The target is a BlaI/MecI/CopY family transcriptional regulator from Bacteroidota, or possibly one domain of it. Its site is mostly helical, with leucines and phenylalanines bordered by charged residues.

Target sequence: MARPSNDKTTGTTPARSELEVLKILWKHGPSTVRFVHDTLNEGEKTVQYTSTLKLMQVMTEKGMLQRDETNMKHIYIPVLEEQKTMGLVLEKFLENMYNGSIGDLLVAFLKNTKSSKKEVKKLKELLDQLDQSE

The starting 73-residue minibinder: MTKEEREAFHEAAEEQADPQNTAYKMLMEKAYRKMLRQMGKSPEKAQRYKDNYDFLDTLQKRNKAHFEAKMAQ

The two are predicted to dock like this:
């Protein structure tokens, strides 16, 4: 019997601001608060340095980051795995945005493409068949 | 981790960020499981779920081709 995959423990997903920090650290590697702050501000938003500092300290306390204090400028290392974390974010997005109705998402996308009315009908029939109790 | 492995890892994460592609894969998984459940009970129902899987697979591949064409712009 296989051991259950329980290493993501809480099933909680990072908040939007926390995910933005994680994405930077996944892409660029372990980094200082200054680097993360400057990278966040390359876009349209202006974020205060002290806000980024506090966020990353809180993320460290929550176990999302690990702080390497070997040098005077502390380096933050992401603890959460990118692929697993992004998978959880996707699952939550689908559940919240479409009331857990993956079929309704696909029907909406087909209607917004050059799909025929016949294909939309076939998809709806398929969804009904998959929801049937056997 | 090699450069190729890192690139494959990022590509997989980007595909999971695409809600349409994820939705197709989840429905295909459900159809496949129902097909297996019916193989010993009702060959007709099992075939129906297989047809559903194949249709979803066609839609998923078409969606991926449209996405790749847009990325080439």

All structures and binding effects here are computed predictions, not experimental findings. Each trial mutates the best design so far and is compared with it.

Problem: Does Phe9→Tyr + Phe55→Ser affect binding? Phe9, on the binder's first helix, grazes target Glu82, while Phe55, on the second, rests against target Glu119, Lys122, Leu123 and Leu126.

Solution: It seems to: predicted binding weakens, and no reliable pose emerges. Losing the large ring at 55 is a plausible cause, though the two mutations are not tested separately.

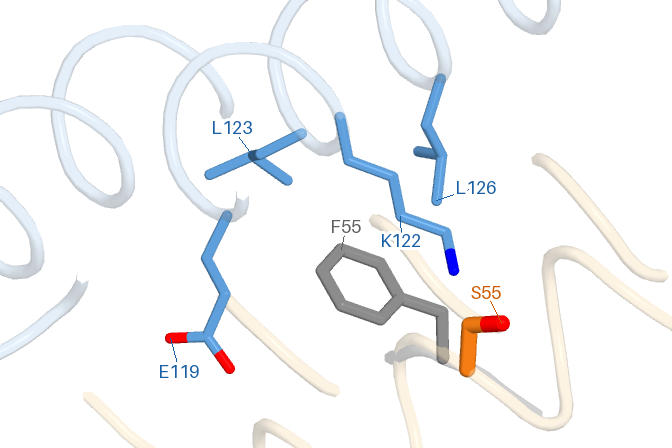
Phe55→Ser overlaid on the earlier pose, with the old side chain gray, the new one orange, and target Glu119, Lys122, Leu123 and Leu126 blue. In every panel, a dashed line is a polar contact in that particular model; the text goes by what most predictions agree on, which may be fewer bonds.

Problem: Is Tyr49→His + Phe55→Tyr deleterious to binding? Tyr49, on the same helix as Phe55, touches target Leu130 and hydrogen-bonds to Glu134.

Solution: No, it is predicted to be neutral. The pose shifts, but His49 keeps the hydrogen bond, while Tyr55 meets target Lys122 and Leu126 and bonds to the Glu119 backbone. The new rings probably do much the same work as the old.

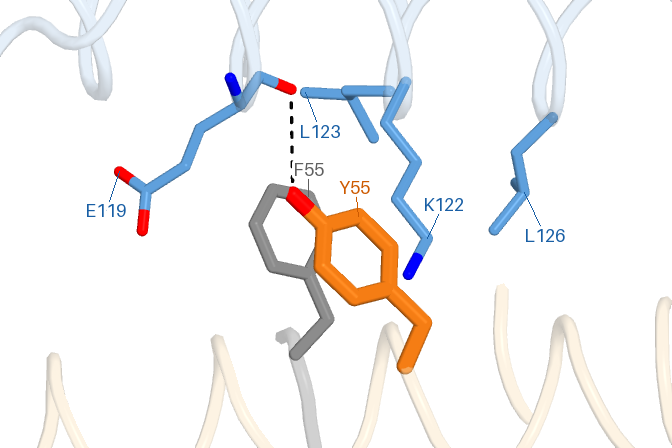
Phe55→Tyr beside target Glu119, Lys122, Leu123 and Leu126.

Problem: Should Gln20→Val count as a gain-of-binding mutation? Gln20, on the first helix, leans on target Phe109.

Solution: Yes, the predicted gain is large, and it is carried forward. In a shifted pose, Val20 touches target Leu105 as well as Phe109, and binder Glu15 forms a salt bridge with target Arg16. A compact nonpolar side chain likely suits this greasy patch better than an amide.

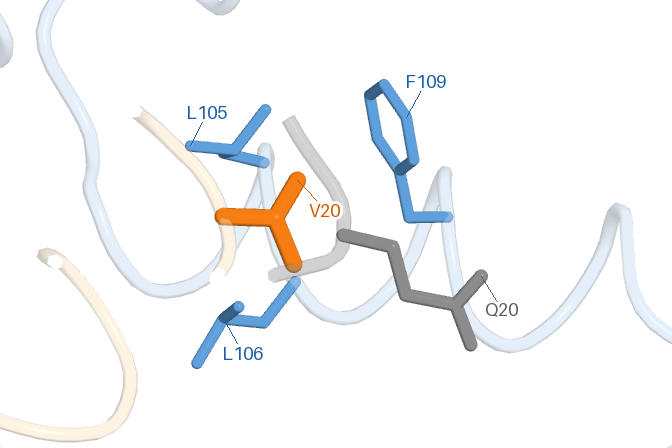
Gln20→Val near target Leu105, Leu106 and Phe109, with the old binder overlaid on the new pose.

Problem: Does Pro19→Ala change binding? Pro19, next door in the first helix, sits against target Phe93.

Solution: It seems to: modelled binding improves greatly, and the mutation is kept. Ala19 touches the same residue, and the binder's Glu15 salt bridge disappears, so contacts do not explain the gain. Proline lacks the backbone hydrogen that helices bond through, and alanine probably steadies this one.

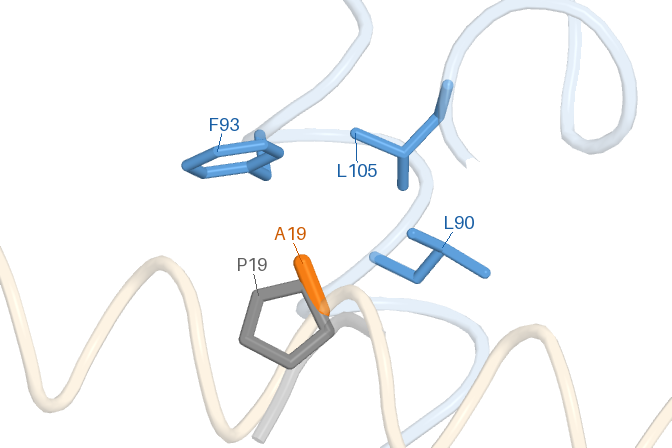
Pro19→Ala among target Leu90, Phe93 and Leu105.

Problem: Does Gln38→Lys harm binding? Gln38, late in the first helix, hydrogen-bonds to Glu134, the target's last residue.

Solution: No, the computed effect is neutral. Lys38 bonds to that residue's backbone, apparently an even trade.

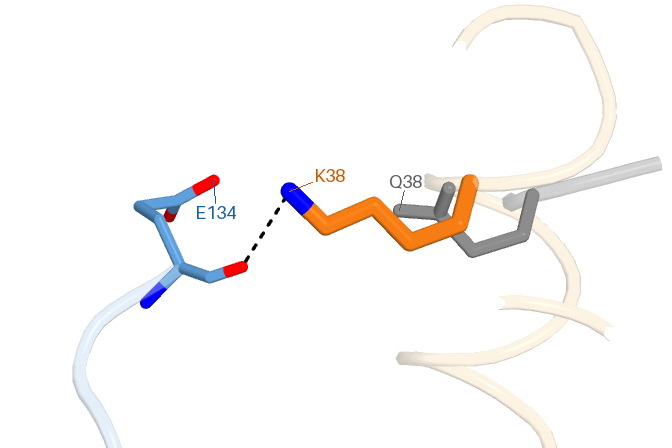
Gln38→Lys beside target Glu134.

Problem: Does Ala31→Val bring a gain in binding? Ala31, on the first helix, just brushes target Leu130.

Solution: No, predicted binding is about the same. Val31 sits more snugly on Leu130, and new hydrogen bonds form elsewhere. However, binder Leu27 loses target Ile102 and Leu130, and binder Lys30 loses its salt bridge to target Asp131, so the changes may cancel.

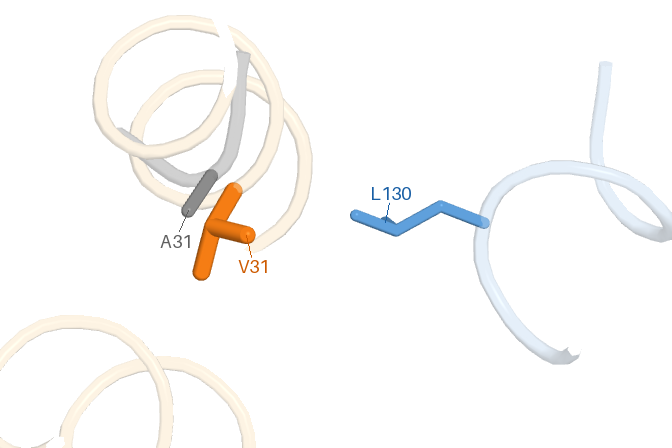
Ala31→Val beside target Leu130.

Problem: Does Asp18→Trp affect binding? Asp18, on the first helix, makes salt bridges with target Arg16 and Lys23 and touches Met86.

Solution: It seems to: predicted binding weakens sharply. Trp18 reaches target Leu19 and Val89, but that packing likely cannot replace an acid matched to positive neighbors.

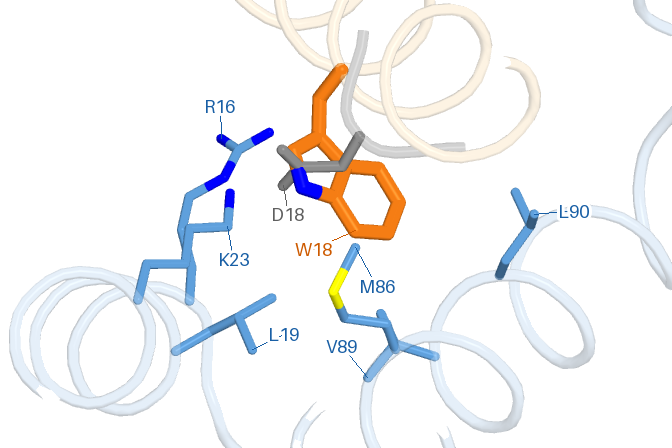
Asp18→Trp among target Arg16, Leu19, Lys23, Met86 and Val89.

Problem: Is Glu14→Asp deleterious? Glu14, on the first helix, lies close to the similarly charged target Glu20.

Solution: No, it is modelled as neutral. The shorter Asp14 has no lasting contact with the target, suggesting that the repulsion costs little.

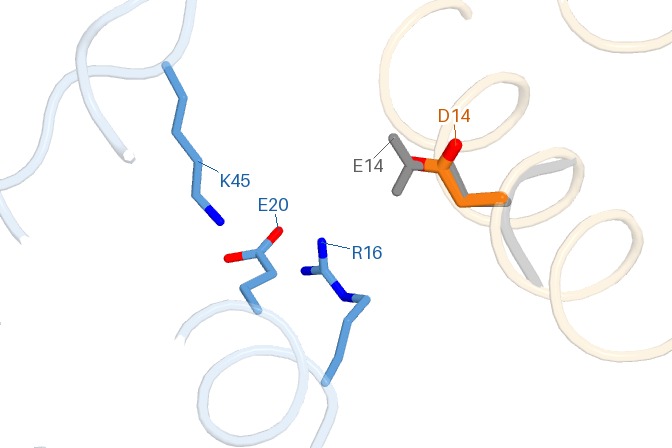
Glu14→Asp with target Arg16, Glu20 and Lys45.

Problem: Is Leu27→Asp + Lys34→Met a gain-of-binding variant? On the first helix, Leu27 nestles among target Ile102, Leu127 and Leu130, while Lys34 touches Leu130 and bonds to the target's Gln132 backbone.

Solution: No, the predicted loss is large, and the binder cannot be placed with confidence. Burying a charge among nonpolar residues is the likeliest cause, although losing the lysine's hydrogen bond may contribute.

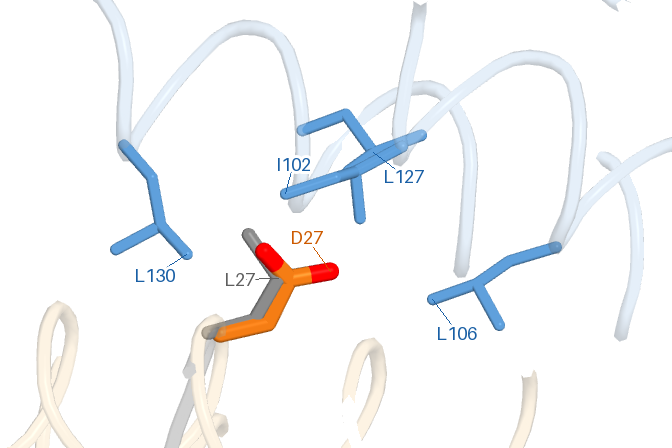
Leu27→Asp overlaid on the earlier pose, near target Ile102, Leu106, Leu127 and Leu130.

Problem: Does Gln16→Phe + Tyr49→Phe alter binding? Gln16, on the first helix, touches target Phe93 and Phe109; Tyr49 lies against target Leu130 and Glu134.

Solution: It seems to: computed binding is far weaker. Phe16 adds target Leu105 to its partners, while Phe49 loses Glu134. Crowding at 16 or the missing hydroxyl at 49 could be responsible, but the contacts do not settle it.

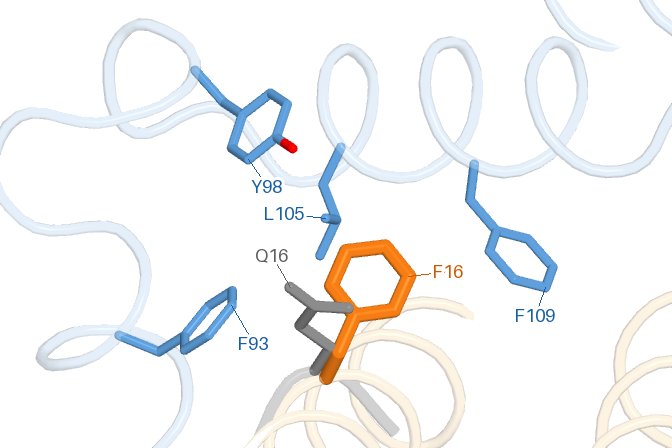
Gln16→Phe among target Phe93, Tyr98, Leu105 and Phe109.

Problem: Is Glu7→Ile + Tyr24→Leu deleterious to binding? On the first helix, Glu7 has no steady partner, and Tyr24 rests on target Leu106.

Solution: No, it is predicted to be advantageous, and both mutations join the best design so far. Ile7 meets target Lys45, and Leu24 keeps Leu106. Binder Arg6 and Glu14 gain salt bridges to target Glu44 and Lys23, respectively, though binder Gln16 and Ala23 lose some packing. The helix may seat better overall, but neither mutation can take sole credit.

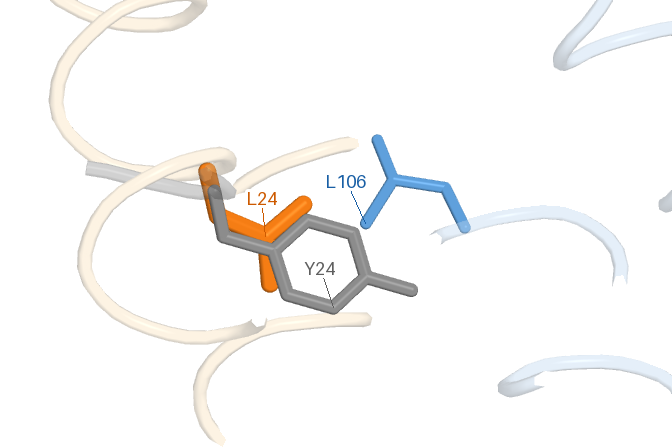
Tyr24→Leu beside target Leu106.

Problem: Should Arg62→Phe count as a gain of binding? Arg62, on the second helix, lies along target Phe109 and Thr113 and forms a salt bridge with Glu119.

Solution: No, modelled binding falls steeply, leaving no trustworthy pose. A ring can pack but cannot pair with an acid, which probably matters here.

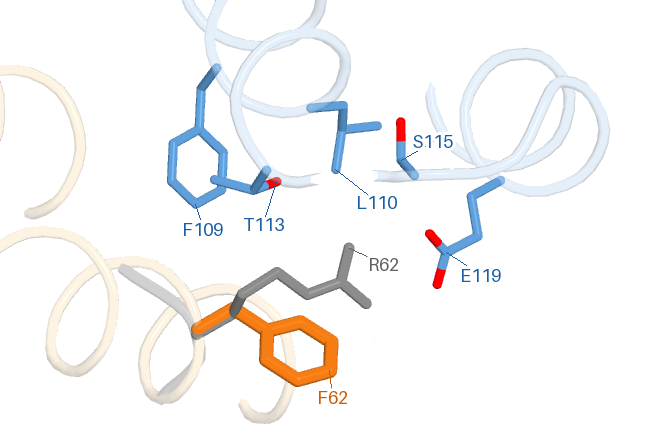
Arg62→Phe overlaid on the earlier pose, near target Phe109, Thr113 and Glu119.

Problem: Does Thr22→Ile + Phe55→Glu affect binding? Thr22, on the first helix, touches target Met86 and Leu90; Phe55 now rests on target Lys122 and Leu123.

Solution: It seems to: predicted binding weakens. Ile22 keeps the same partners, while Glu55 pairs with target Lys122 and touches Leu126 instead of Leu123. Binder Leu59 and Arg62 lose packing, although Arg62 gains hydrogen bonds. Removing the ring may unsettle the second helix, but Ile22 could share the blame.

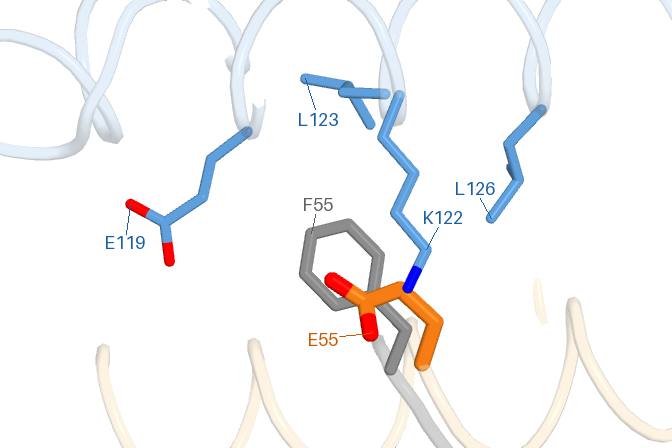
Phe55→Glu beside target Glu119, Lys122, Leu123 and Leu126.

Problem: Does Asn52→Met harm binding? Asn52, on the second helix, touches target Leu126 and hydrogen-bonds to Gln129.

Solution: No, the prediction is neutral. Met52 spreads over target Leu126, Gln129 and Leu130, perhaps making up for the lost hydrogen bond.

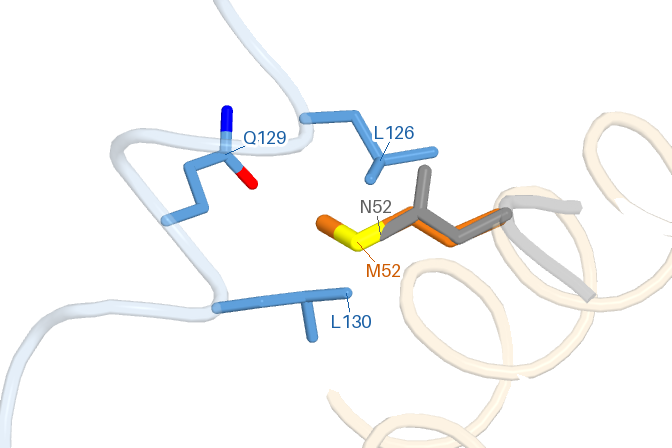
Asn52→Met beside target Leu126, Gln129 and Leu130.

Problem: Is Glu29→Tyr + Arg62→Tyr a gain-of-binding variant? Glu29, on the first helix, hydrogen-bonds to target Gln83; Arg62 engages target Phe109, Thr113 and Glu119.

Solution: No, binding is expected to be far weaker, and the pose is uncertain. This fits a need for the salt bridge at 62, though the mutation at 29 may also hurt.

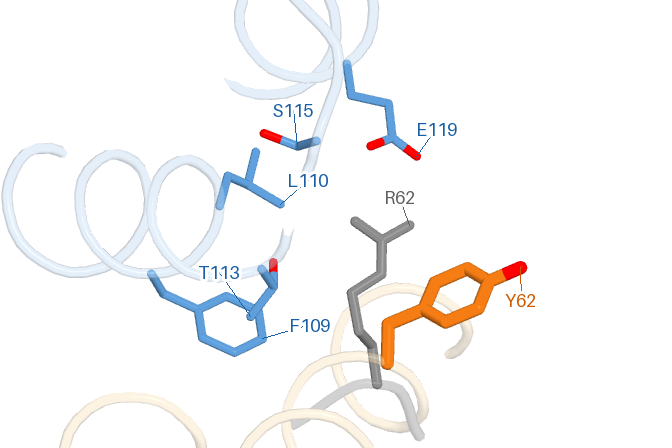
Arg62→Tyr overlaid on the earlier pose, near target Phe109, Thr113 and Glu119.

Problem: Does Ala19→Pro change binding in the current design? Ala19 sits against target Phe93.

Solution: It seems to: computed binding weakens greatly. Pro19 still touches Phe93, but binder Arg6 and Asp18 lose their salt bridges to target Glu44 and Lys23. Proline likely distorts the helix that carries them.

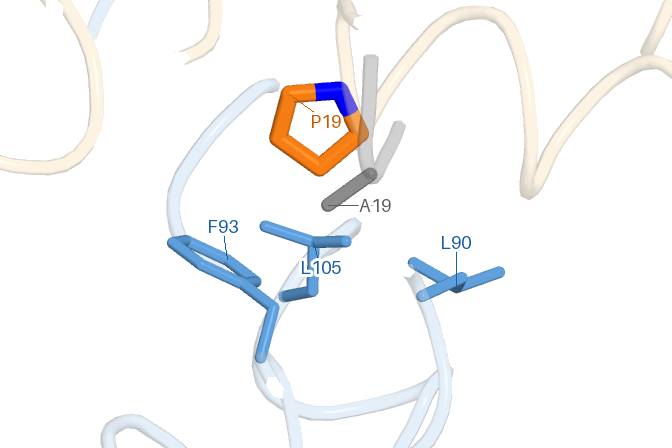
Ala19→Pro among target Leu90, Phe93 and Leu105.

Problem: Is Leu24→Trp deleterious? Leu24 rests on target Leu106.

Solution: Yes, it is predicted to be. Trp24 keeps that contact, but binder Arg62 trades its packing on target Phe109 and Thr113 for a hydrogen bond to Ser115. The bulky ring may nudge the second helix aside.

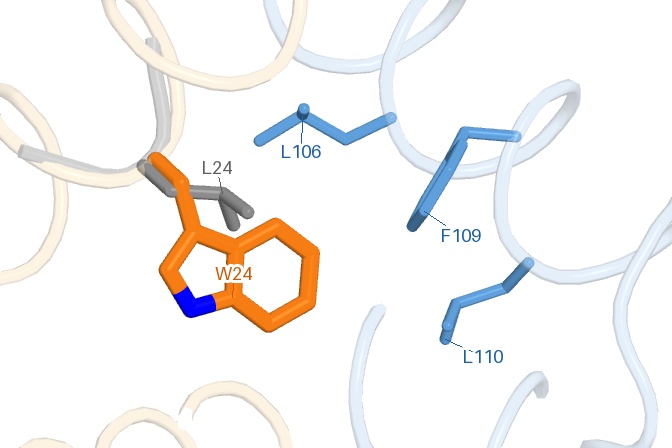
Leu24→Trp near target Leu106, Phe109 and Leu110.

Problem: Does Lys34→His bring a gain in binding? Lys34 touches target Leu130 and Glu134 and bonds to the Gln132 backbone.

Solution: No, modelled binding is about the same. His34 lies against target Leu130 and Ser133 without the hydrogen bond, suggesting that bond is dispensable.

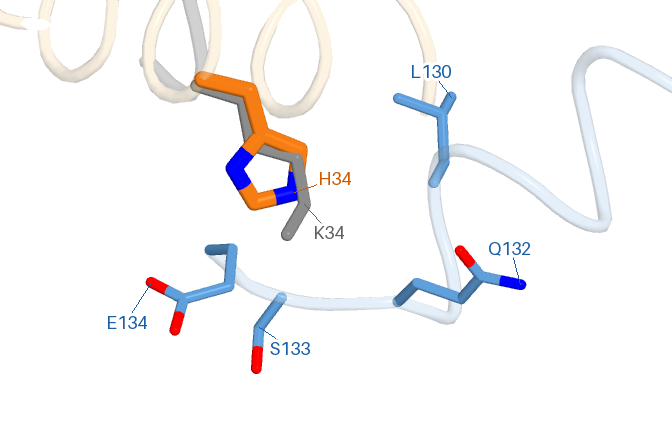
Lys34→His beside target Leu130, Gln132, Ser133 and Glu134.

The best design overall carries Glu7→Ile + Pro19→Ala + Gln20→Val + Tyr24→Leu. It is predicted to bind far better than the start, with a confidently modelled interface.

Final sequence: MTKEERIAFHEAAEEQADAVNTALKMLMEKAYRKMLRQMGKSPEKAQRYKDNYDFLDTLQKRNKAHFEAKMAQ

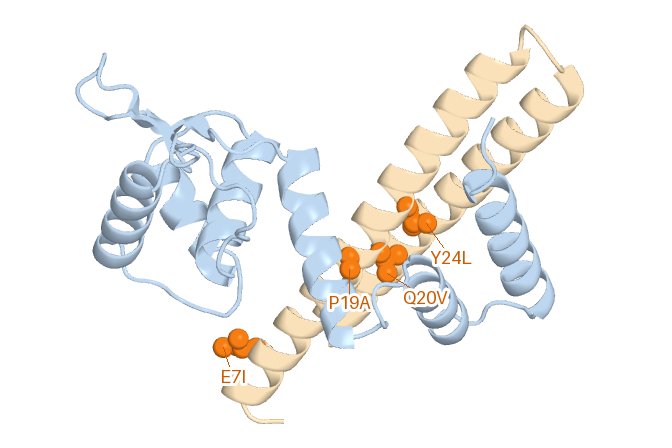
The final complex, with the target pale blue, the binder pale orange and the side chains that differ from the start as orange spheres.

For this target, the predictions favor a regular first helix with modest nonpolar side chains: Ala19 on target Phe93, Val20 on target Leu105 and Phe109, Leu24 on target Leu106, and Leu27 on target Leu127 and Leu130. They also favor matched charges, with binder Asp18 facing target Lys23 and binder Arg62 facing target Glu119. Support for Ile7, Leu27 and an aromatic ring at 55 is less direct, since those positions change only in paired mutations. Binder positions 14, 31, 34, 38 and 52 tolerate the alternatives tried.

The things to avoid are proline at 19, tryptophan at 18 or 24, an aromatic ring in place of Arg62, and probably a charge at 27 or a small or acidic residue at 55.